Researcher: What surface does this antibody Fv cover on the type IV pilin of Halorubrum sp. Atlit-26R?

The pilin: MDTLKSSASSSNLTRRLGLGDQLGDTAPQATFTIDDNSTDTINITKTGGQSIDGDDLALSVDGERVNESIGGGPWQTGERRQISSDSEFAGGEAVVRIIHDPSGNAIFERTWDFS

The starting Fv: VH: EVKLVESGGGLVKPGGSLKLSCAASGFTLSDYLMSWIRQTPEKRLEWVATITIGRGITYYPDSVKGRFTISKDNARNTLYLQMSSLRSGDTALYYCTRTNGDLGYVDVWGQGTTVTVSS VL: DVLMTQTPLSLPVSLGDQASISCRSSQSLVDKNGNNFLEWYLQKPGQSPKLLIYKASKRASGVPDRFSGSGSGTDFTLKISRVEAEDLGVYYCFQNLKRPGTFGSGTKLEIK

Predicted complex (target, then binder):
Amino acid sequence: MDTLKSSASSSNLTRRLGLGDQLGDTAPQATFTIDDNSTDTINITKTGGQSIDGDDLALSVDGERVNESIGGGPWQTGERRQISSDSEFAGGEAVVRIIHDPSGNAIFERTWDFS
Amino acid sequence: EVKLVESGGGLVKPGGSLKLSCAASGFTLSDYLMSWIRQTPEKRLEWVATITIGRGITYYPDSVKGRFTISKDNARNTLYLQMSSLRSGDTALYYCTRTNGDLGYVDVWGQGTTVTVSS
Amino acid sequence: DVLMTQTPLSLPVSLGDQASISCRSSQSLVDKNGNNFLEWYLQKPGQSPKLLIYKASKRASGVPDRFSGSGSGTDFTLKISRVEAEDLGVYYCFQNLKRPGTFGSGTKLEIK
């Protein structure tokens, strides 16, 4: 069981930050883990929850969208996706989000230290 | 409840400097992407600065890059715009804004503070 | 930069009329999933701009249903089915899909 600061679930983060007025009513529920990154890619594994169409998802870093979509069609539990940014990641600790465009909600947020 | 209030505008000569402030209330400034948008006397709206959450990465259009600096003070919940080497083309009403940078729209605007650059 | 062209620049109307405002972008604002990243803002006299429409067609909270947005790609339209006095002001389209975000030149909706 993770503490609130060490690994926040999408539902906890949405509630704590006040994102989305629907609080997951129209957003799918899913869990993810960040595996590693390169200068302009990040690898993320979906670890649980509903299948989500990757074409409905976007990556956000430090509150700024960094791609048009994650892509790849339906994202199943256990699948790892390499997600590209339109620009290089700056080094250091950043806030990484997965945005579900149809609902307008962040469904995942985690601090990640880019190398 | 959510509110942005700009201050620090005024009359300044070309080549001069001015620092604008924006007090945020009803939300934590460090949780949001913040921007400055200006409205010229011709009523054109122009984006002039953005600062991200977390690392505080800053962005500027070429028209102000090197002359304007956006910054924030999280303890005071306040956003700033330091302007230098001001030109007559910088005359505008300057808005502090909160942007949903994930979806690309501006959801909160202040009332603005006027900067006039005139000899 | 993405150039946003609005027409007309001035739109005189009588109260109760239908109004139609056009916005054209120099680059496509649709992503590969069909989402159009185009907003409409209204600036009433003496006020700051406020969001009316996002994603080309979705009304922001509290916006009356007489406002509707349509279009895709590079051509977008805002329609007001029955103009009320509260609708007068300057309308701006805006894109922030391509950095930097850019506004249209504005359309002033005013009484004939």
């Amino acid at each position: 069981m993770d503490t609130l600061k060490s690994s926040a679930s999408s539902s906890n983060l949405t509630r704590r930050l006040g994102l989305g007025d629907q609080l997951g009513d129209t957003a799918p529920q899913a869990t993810f883990t960040i595996d590693d990154n390169s200068t302009d890619t990040i690898n993320i594994t979906k670890t649980g929850g509903q299948s989500i169409d990757g074409d409905d998802l976007a990556l956000s870093v430090d509150g700024e969208r960094v791609n048009e979509s994650i892509g790849g069609g339906p994202w199943q539990t256990g699948e790892r996706r390499q997600i590209s940014s339109d620009s290089e990641f700056a080094g250091g600790e950043a806030v990484v989000r997965i945005i579900h465009d149809p609902s307008g909600n962040a469904i995942f947020e985690r601090t990640w230290d880019f190398s | 409840e959510v509110k942005l209030v700009e201050s620090g505008g005024g009359l300044v000569k070309p080549g001069g400097s001015l620092k604008l402030s924006c007090a945020a209330s009803g939300f934590t400034l460090s949780d949001y992407l913040m921007s400055w948008i200006r409205q010229t006397p011709e009523k054109r709206l122009e984006w002039v600065a953005t600062i991200t959450i977390g690392r505080g990465i800053t962005y500027y259009p070429d028209s102000v890059k090197g002359r304007f600096t956006i910054s924030k003070d999280n303890a005071r919940n306040t956003l700033y715009l330091q302007m230098s080497s001001l030109r007559s083309g910088d005359t505008a009403l300057y808005y502090c804004t909160r942007t949903n940078g994930d979806l690309g729209y501006v959801d909160v605007w202040g009332q603005g503070t006027t900067v006039t650059v005139s000899s | 930069d993405v150039l946003m062209t609005q027409t007309p620049l001035s739109l005189p109307v009588s109260l109760g009329d239908q109004a139609s405002i056009s916005c054209r972008s120099s680059q496509s604002l649709v992503d590969k999933n069909g989402n159009n990243f185009l907003e409409w803002y209204l600036q009433k006299p003496g006020q700051s701009p406020k969001l009316l429409i996002y994603k080309a067609s979705k009304r922001a909270s509290g916006v009356p249903d007489r406002f509707s947005g349509s279009g895709s790609g590079t051509d977008f339209t805002l329609k007001i089915s029955r103009v009320e006095a509260e609708d007068l002001g300057v309308y701006y389209c805006f894109q922030n899909l391509k950095r930097p975000g850019t506004f249209g030149s504005g359309t002033k909706l005013e009484i004939k």

Modeller: It covers an acidic loop around target Asp62 and Glu64, along with nearby Arg65 and a strand bearing Arg97 and Ile99. Numbering is sequential along each chain. All structures and changes in binding here are computed, and none is measured.

Researcher: What does heavy-chain D102F do?

Modeller: Predicted binding is improved, and this becomes the working design. In CDR-H3, Asp102 hydrogen-bonds to target Ser60 and forms a salt bridge with Arg97. Phenylalanine gives these up and rests against target Arg65, while heavy-chain Tyr32 and light-chain Asn33 gain hydrogen bonds to the target backbone. The benefit may therefore be partly indirect.

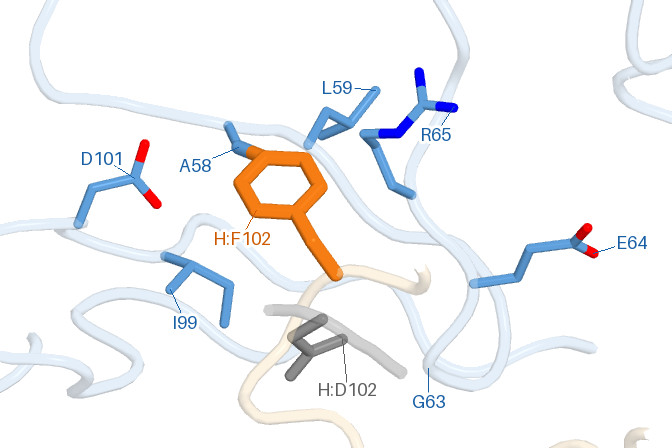
Heavy-chain D102F near target Glu64, Arg65 and Ile99, with the old side chain gray, the new one orange and target residues blue. Each close-up shows one of several predicted models, with close polar atoms joined by dashes; the text follows the consensus of the predictions, so the two can differ.

Researcher: What about heavy-chain Y32Q+L103I?

Modeller: The calculation favors the pair, and both are kept. In CDR-H1, Gln32 loses the tyrosine's hydrogen bonds to the backbone of target Arg16, Leu17 and Gly18. Where heavy-chain Leu103 only grazes target Arg65, Ile103 bonds to it through its backbone and lies against target Asp101. The beta-branched side chain may seat the loop better, but neither change is isolated.

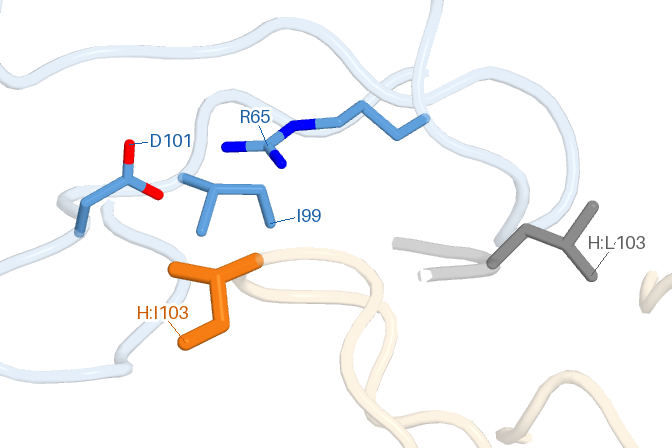
Heavy-chain L103I beside target Arg65, Ile99 and Asp101, with the old binder laid onto the new pose.

Researcher: And heavy-chain I103M?

Modeller: It is predicted to bind more weakly, so Ile103 stays. Methionine keeps the isoleucine's contacts and also reaches target Gly104. Elsewhere, heavy-chain Ile53 leaves target Val95, and light-chain Arg99 trades a salt bridge with target Glu88 for a hydrogen bond to Ser87. The local contacts do not explain the decline.

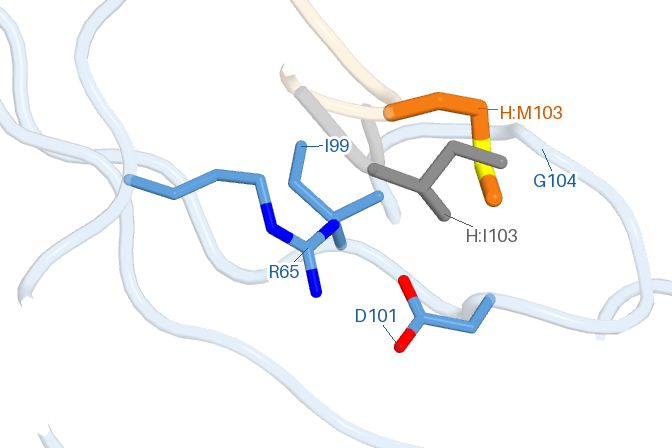
Heavy-chain I103M with target Arg65, Asp101 and Gly104.

Researcher: How does light-chain D31G fare?

Modeller: Predicted binding is greatly reduced, and the change is dropped. Asp31, in CDR-L1, hydrogen-bonds to the backbone and side chain of target Ser69. The variant cannot be placed reliably on the target. Glycine has no side chain to make those bonds and may also loosen the loop.

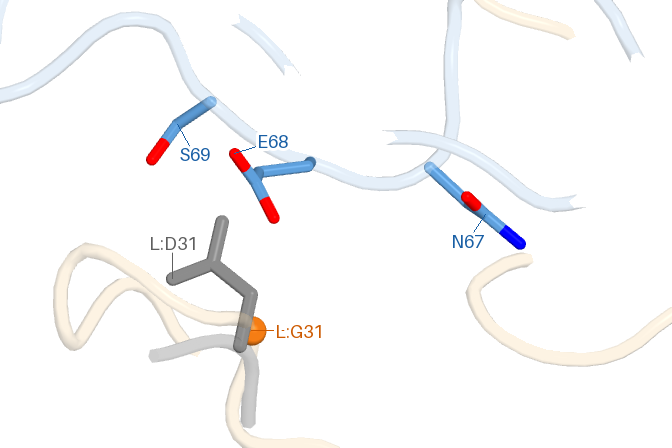
Light-chain D31G laid onto the earlier pose, near target Asn67, Glu68 and Ser69.

Researcher: What happens with light-chain N35H+R99H?

Modeller: The calculation strongly disfavors it, and neither change is kept. In CDR-L1, His35 touches target Ser69 as the asparagine does. In CDR-L3, Arg99 forms salt bridges with target Glu64 and Glu88, whereas histidine, mostly uncharged at neutral pH, only brushes Glu64. Lost charge pairing is a plausible cause, though the two changes cannot be separated.

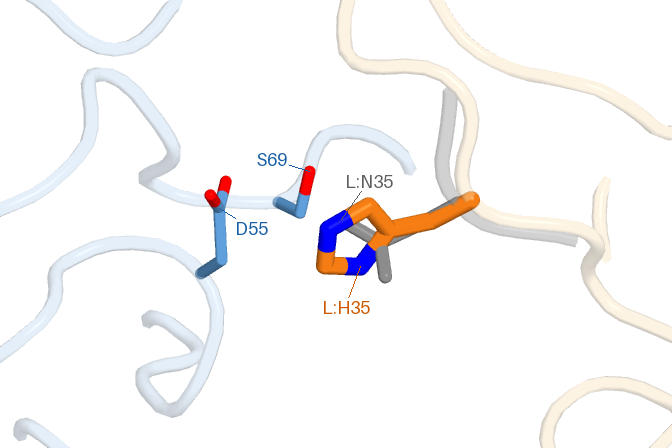
Light-chain N35H with target Asp55 and Ser69.

Researcher: And heavy-chain L33R+F102Y?

Modeller: This variant is predicted to bind far more weakly, so the working design stands. There, heavy-chain Leu33 lies against target Gly63 and Glu64, and heavy-chain Phe102 against target Leu17, Ile99 and Ala106. The variant has no dependable pose. A long charged side chain or an added hydroxyl could each disturb such close packing.

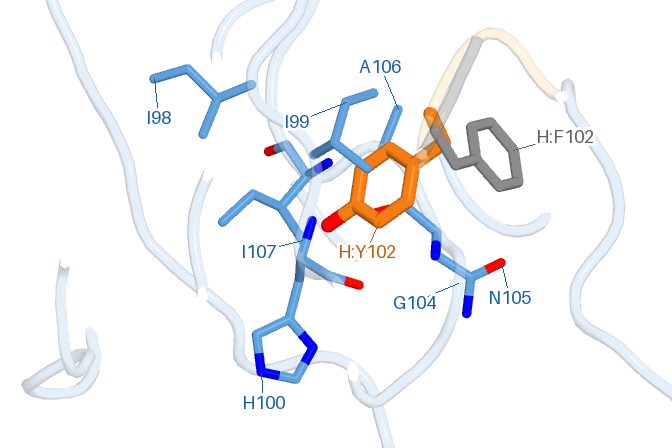
Heavy-chain F102Y laid onto the earlier pose, near target Ile99, Asn105 and Ala106.

Researcher: What comes of heavy-chain I53A+G101D?

Modeller: It is predicted to bind more tightly, and both changes carry forward. In CDR-H2, Ala53 keeps the backbone hydrogen bond with target Asp62 but gives up Gly63 and Val95. Heavy-chain Gly101 hardly meets the target, whereas aspartate there hydrogen-bonds to target Ser60 and pairs with Arg97, much as the original heavy-chain Asp102 does. That may help, but the pose also shifts and neither change is tested alone.

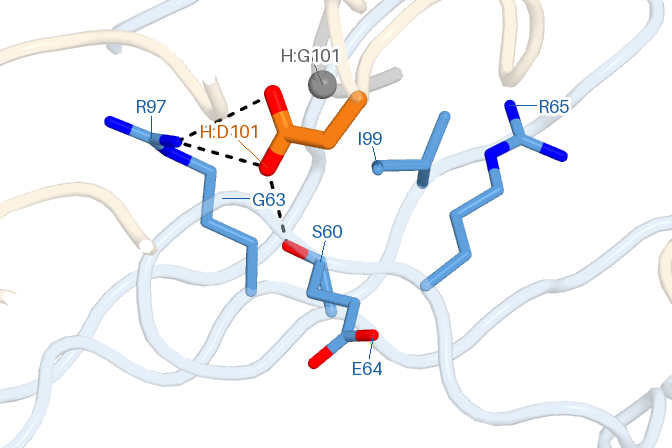
Heavy-chain G101D with target Ser60, Arg65 and Arg97.

Researcher: How about heavy-chain T52Y + light-chain R99L?

Modeller: Predicted binding falls sharply, and both are discarded. Heavy-chain Thr52 sits at the fringe of target Asp62 and Glu64, while light-chain Arg99 pairs with Glu64 and hydrogen-bonds to target Ser87. No trustworthy pose emerges, so crowding by tyrosine and the loss of positive charge remain only possible explanations.

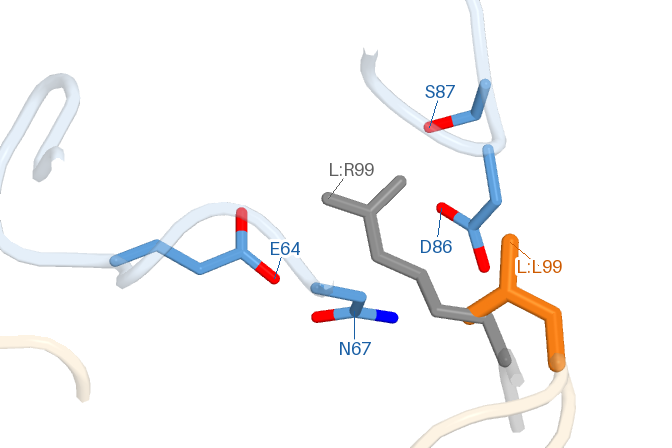
Light-chain R99L laid onto the earlier pose, near target Glu64 and Ser87.

Researcher: What does heavy-chain F102D do in this background?

Modeller: It is strongly disfavored by the calculation, so Phe102 remains. The ring contacts target Leu17, Arg97, Asn105 and Ala106. Aspartate keeps the backbone bond to target Arg65 and forms a salt bridge with Arg97, but the packing disappears and the pose moves. With heavy-chain Asp101 already pairing with that arginine, another acid seems a poor exchange for the ring.

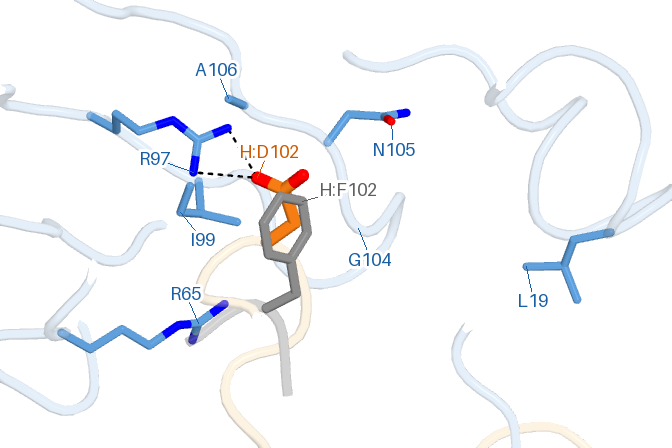
Heavy-chain F102D with target Arg65, Arg97, Asn105 and Ala106.

Researcher: And heavy-chain R55W?

Modeller: Much weaker binding is predicted, and the working design keeps its arginine. Arg55, in CDR-H2, forms a salt bridge with target Asp62 and hydrogen-bonds to the backbone of Ala90, Gly91 and Glu93. The variant's placement is uncertain, but a rigid, neutral tryptophan probably cannot reproduce that network.

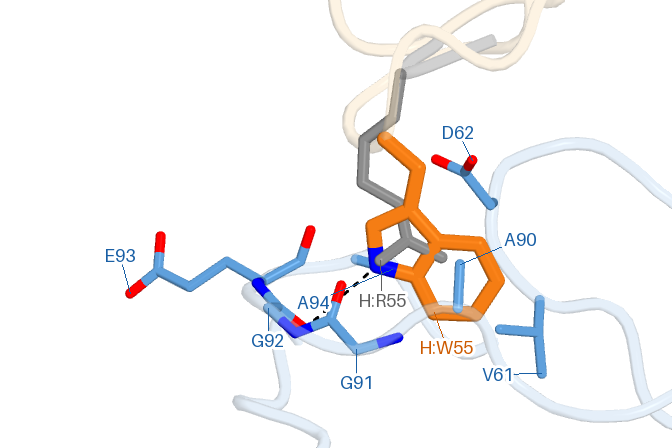
Heavy-chain R55W with target Asp62, Ala90, Gly91 and Glu93.

Researcher: What about heavy-chain A53I + light-chain R99K?

Modeller: Predicted binding is reduced, so neither is adopted. Isoleucine regains contact with target Gly63, and lysine keeps the salt bridge with target Glu64 but loses the hydrogen bond to Ser87. Heavy-chain Asp101 also leaves target Ile99. Charge alone may not replace arginine, although the isoleucine could also be responsible.

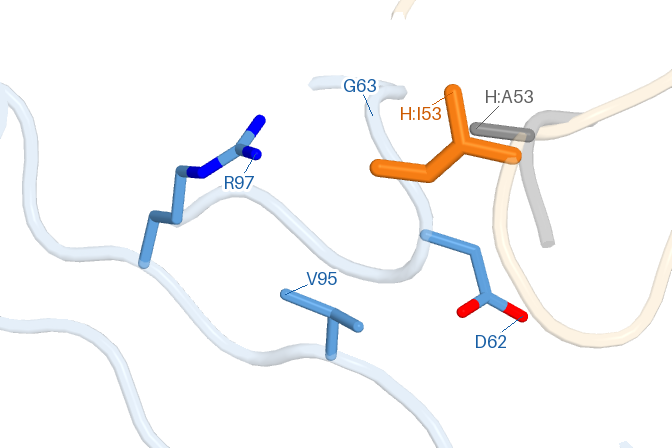
Heavy-chain A53I with target Asp62, Gly63 and Val95.

Researcher: How does heavy-chain Q32Y+Y105A fare?

Modeller: The calculation favors it, and both changes join the working design. Tyr32 rests on target Arg16, where glutamine has no lasting contact. Heavy-chain position 105, in CDR-H3, makes no steady contact with either side chain. Meanwhile heavy-chain Thr52 and Gly54 gain hydrogen bonds to target Asp62, and heavy-chain Arg55 swaps the backbone of target Gly91 for that of Glu88. Either change could be acting indirectly.

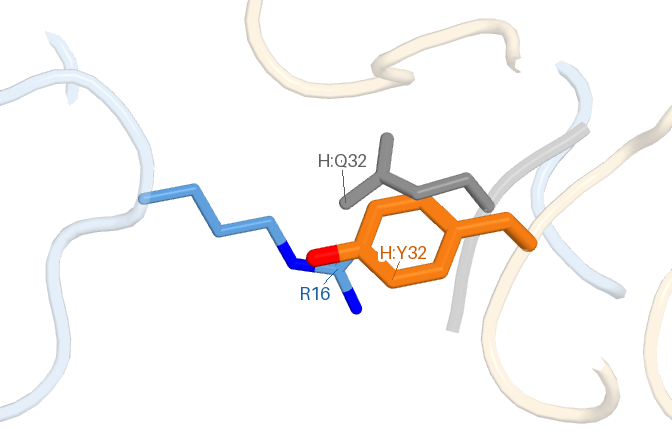
Heavy-chain Q32Y beside target Arg16.

Researcher: And light-chain D31F+R99H?

Modeller: It is predicted to bind more weakly and is set aside. Phenylalanine lies against target Glu68, which the aspartate by now scarcely reaches, but histidine loses the arginine's bonds to target Glu64 and Ser87. Heavy-chain Tyr59 picks up Glu64, while heavy-chain Thr52 and Gly54 release target Asp62. The losses appear to outweigh the gains.

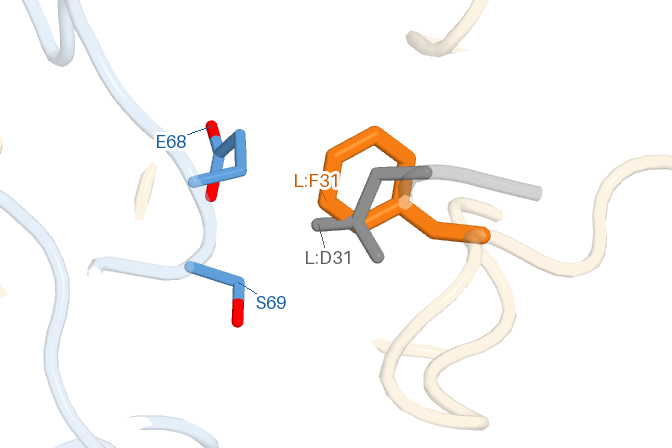
Light-chain D31F with target Glu68 and Ser69.

Researcher: What does heavy-chain R55Y do?

Modeller: Predicted binding is greatly reduced, and Arg55 stays. The arginine pairs with target Asp62 and hydrogen-bonds to the backbone of Glu88 and Ala90. Tyrosine, like tryptophan, yields no reliable pose, suggesting that an aromatic ring cannot stand in for arginine's charge and hydrogen-bond donors here.

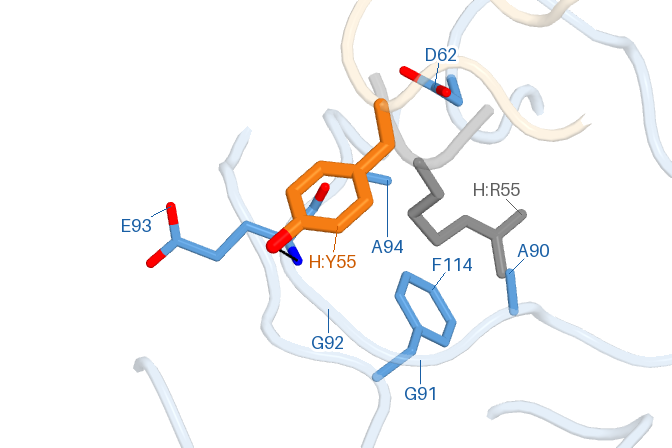
Heavy-chain R55Y with target Asp62, Ala90 and Glu93.

Researcher: Which design is best overall?

Modeller: The one carrying heavy-chain I53A+G101D+D102F+L103I+Y105A, with the light chain unchanged. It is predicted to bind far more tightly than the start, and its modelled interface is confident.

Its sequence: VH: EVKLVESGGGLVKPGGSLKLSCAASGFTLSDYLMSWIRQTPEKRLEWVATITAGRGITYYPDSVKGRFTISKDNARNTLYLQMSSLRSGDTALYYCTRTNDFIGAVDVWGQGTTVTVSS VL: DVLMTQTPLSLPVSLGDQASISCRSSQSLVDKNGNNFLEWYLQKPGQSPKLLIYKASKRASGVPDRFSGSGSGTDFTLKISRVEAEDLGVYYCFQNLKRPGTFGSGTKLEIK

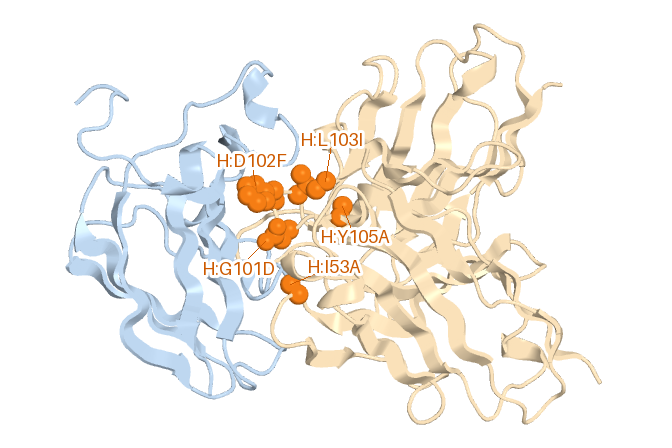
The whole final complex, with the target pale blue, the binder pale orange and side chains that differ from the start as orange spheres.

Researcher: So what does this target want from a binder?

Modeller: The predictions favor matched charges beside an aromatic contact. Single changes give the clearest support to heavy-chain Arg55 against target Asp62, heavy-chain Phe102 against target Arg97, Asn105 and Ala106, and isoleucine over methionine at heavy-chain position 103.

Paired changes point, less firmly, to heavy-chain Asp101 facing target Ser60 and Arg97, light-chain Arg99 facing target Glu64 and Ser87, and a small heavy-chain Ala53 whose backbone bonds to target Asp62.

The calculation disfavors aromatics at heavy-chain position 55, aspartate at heavy-chain position 102 and glycine at light-chain position 31. Every variant replacing light-chain Arg99 is also predicted to bind more weakly, though each carries a second change.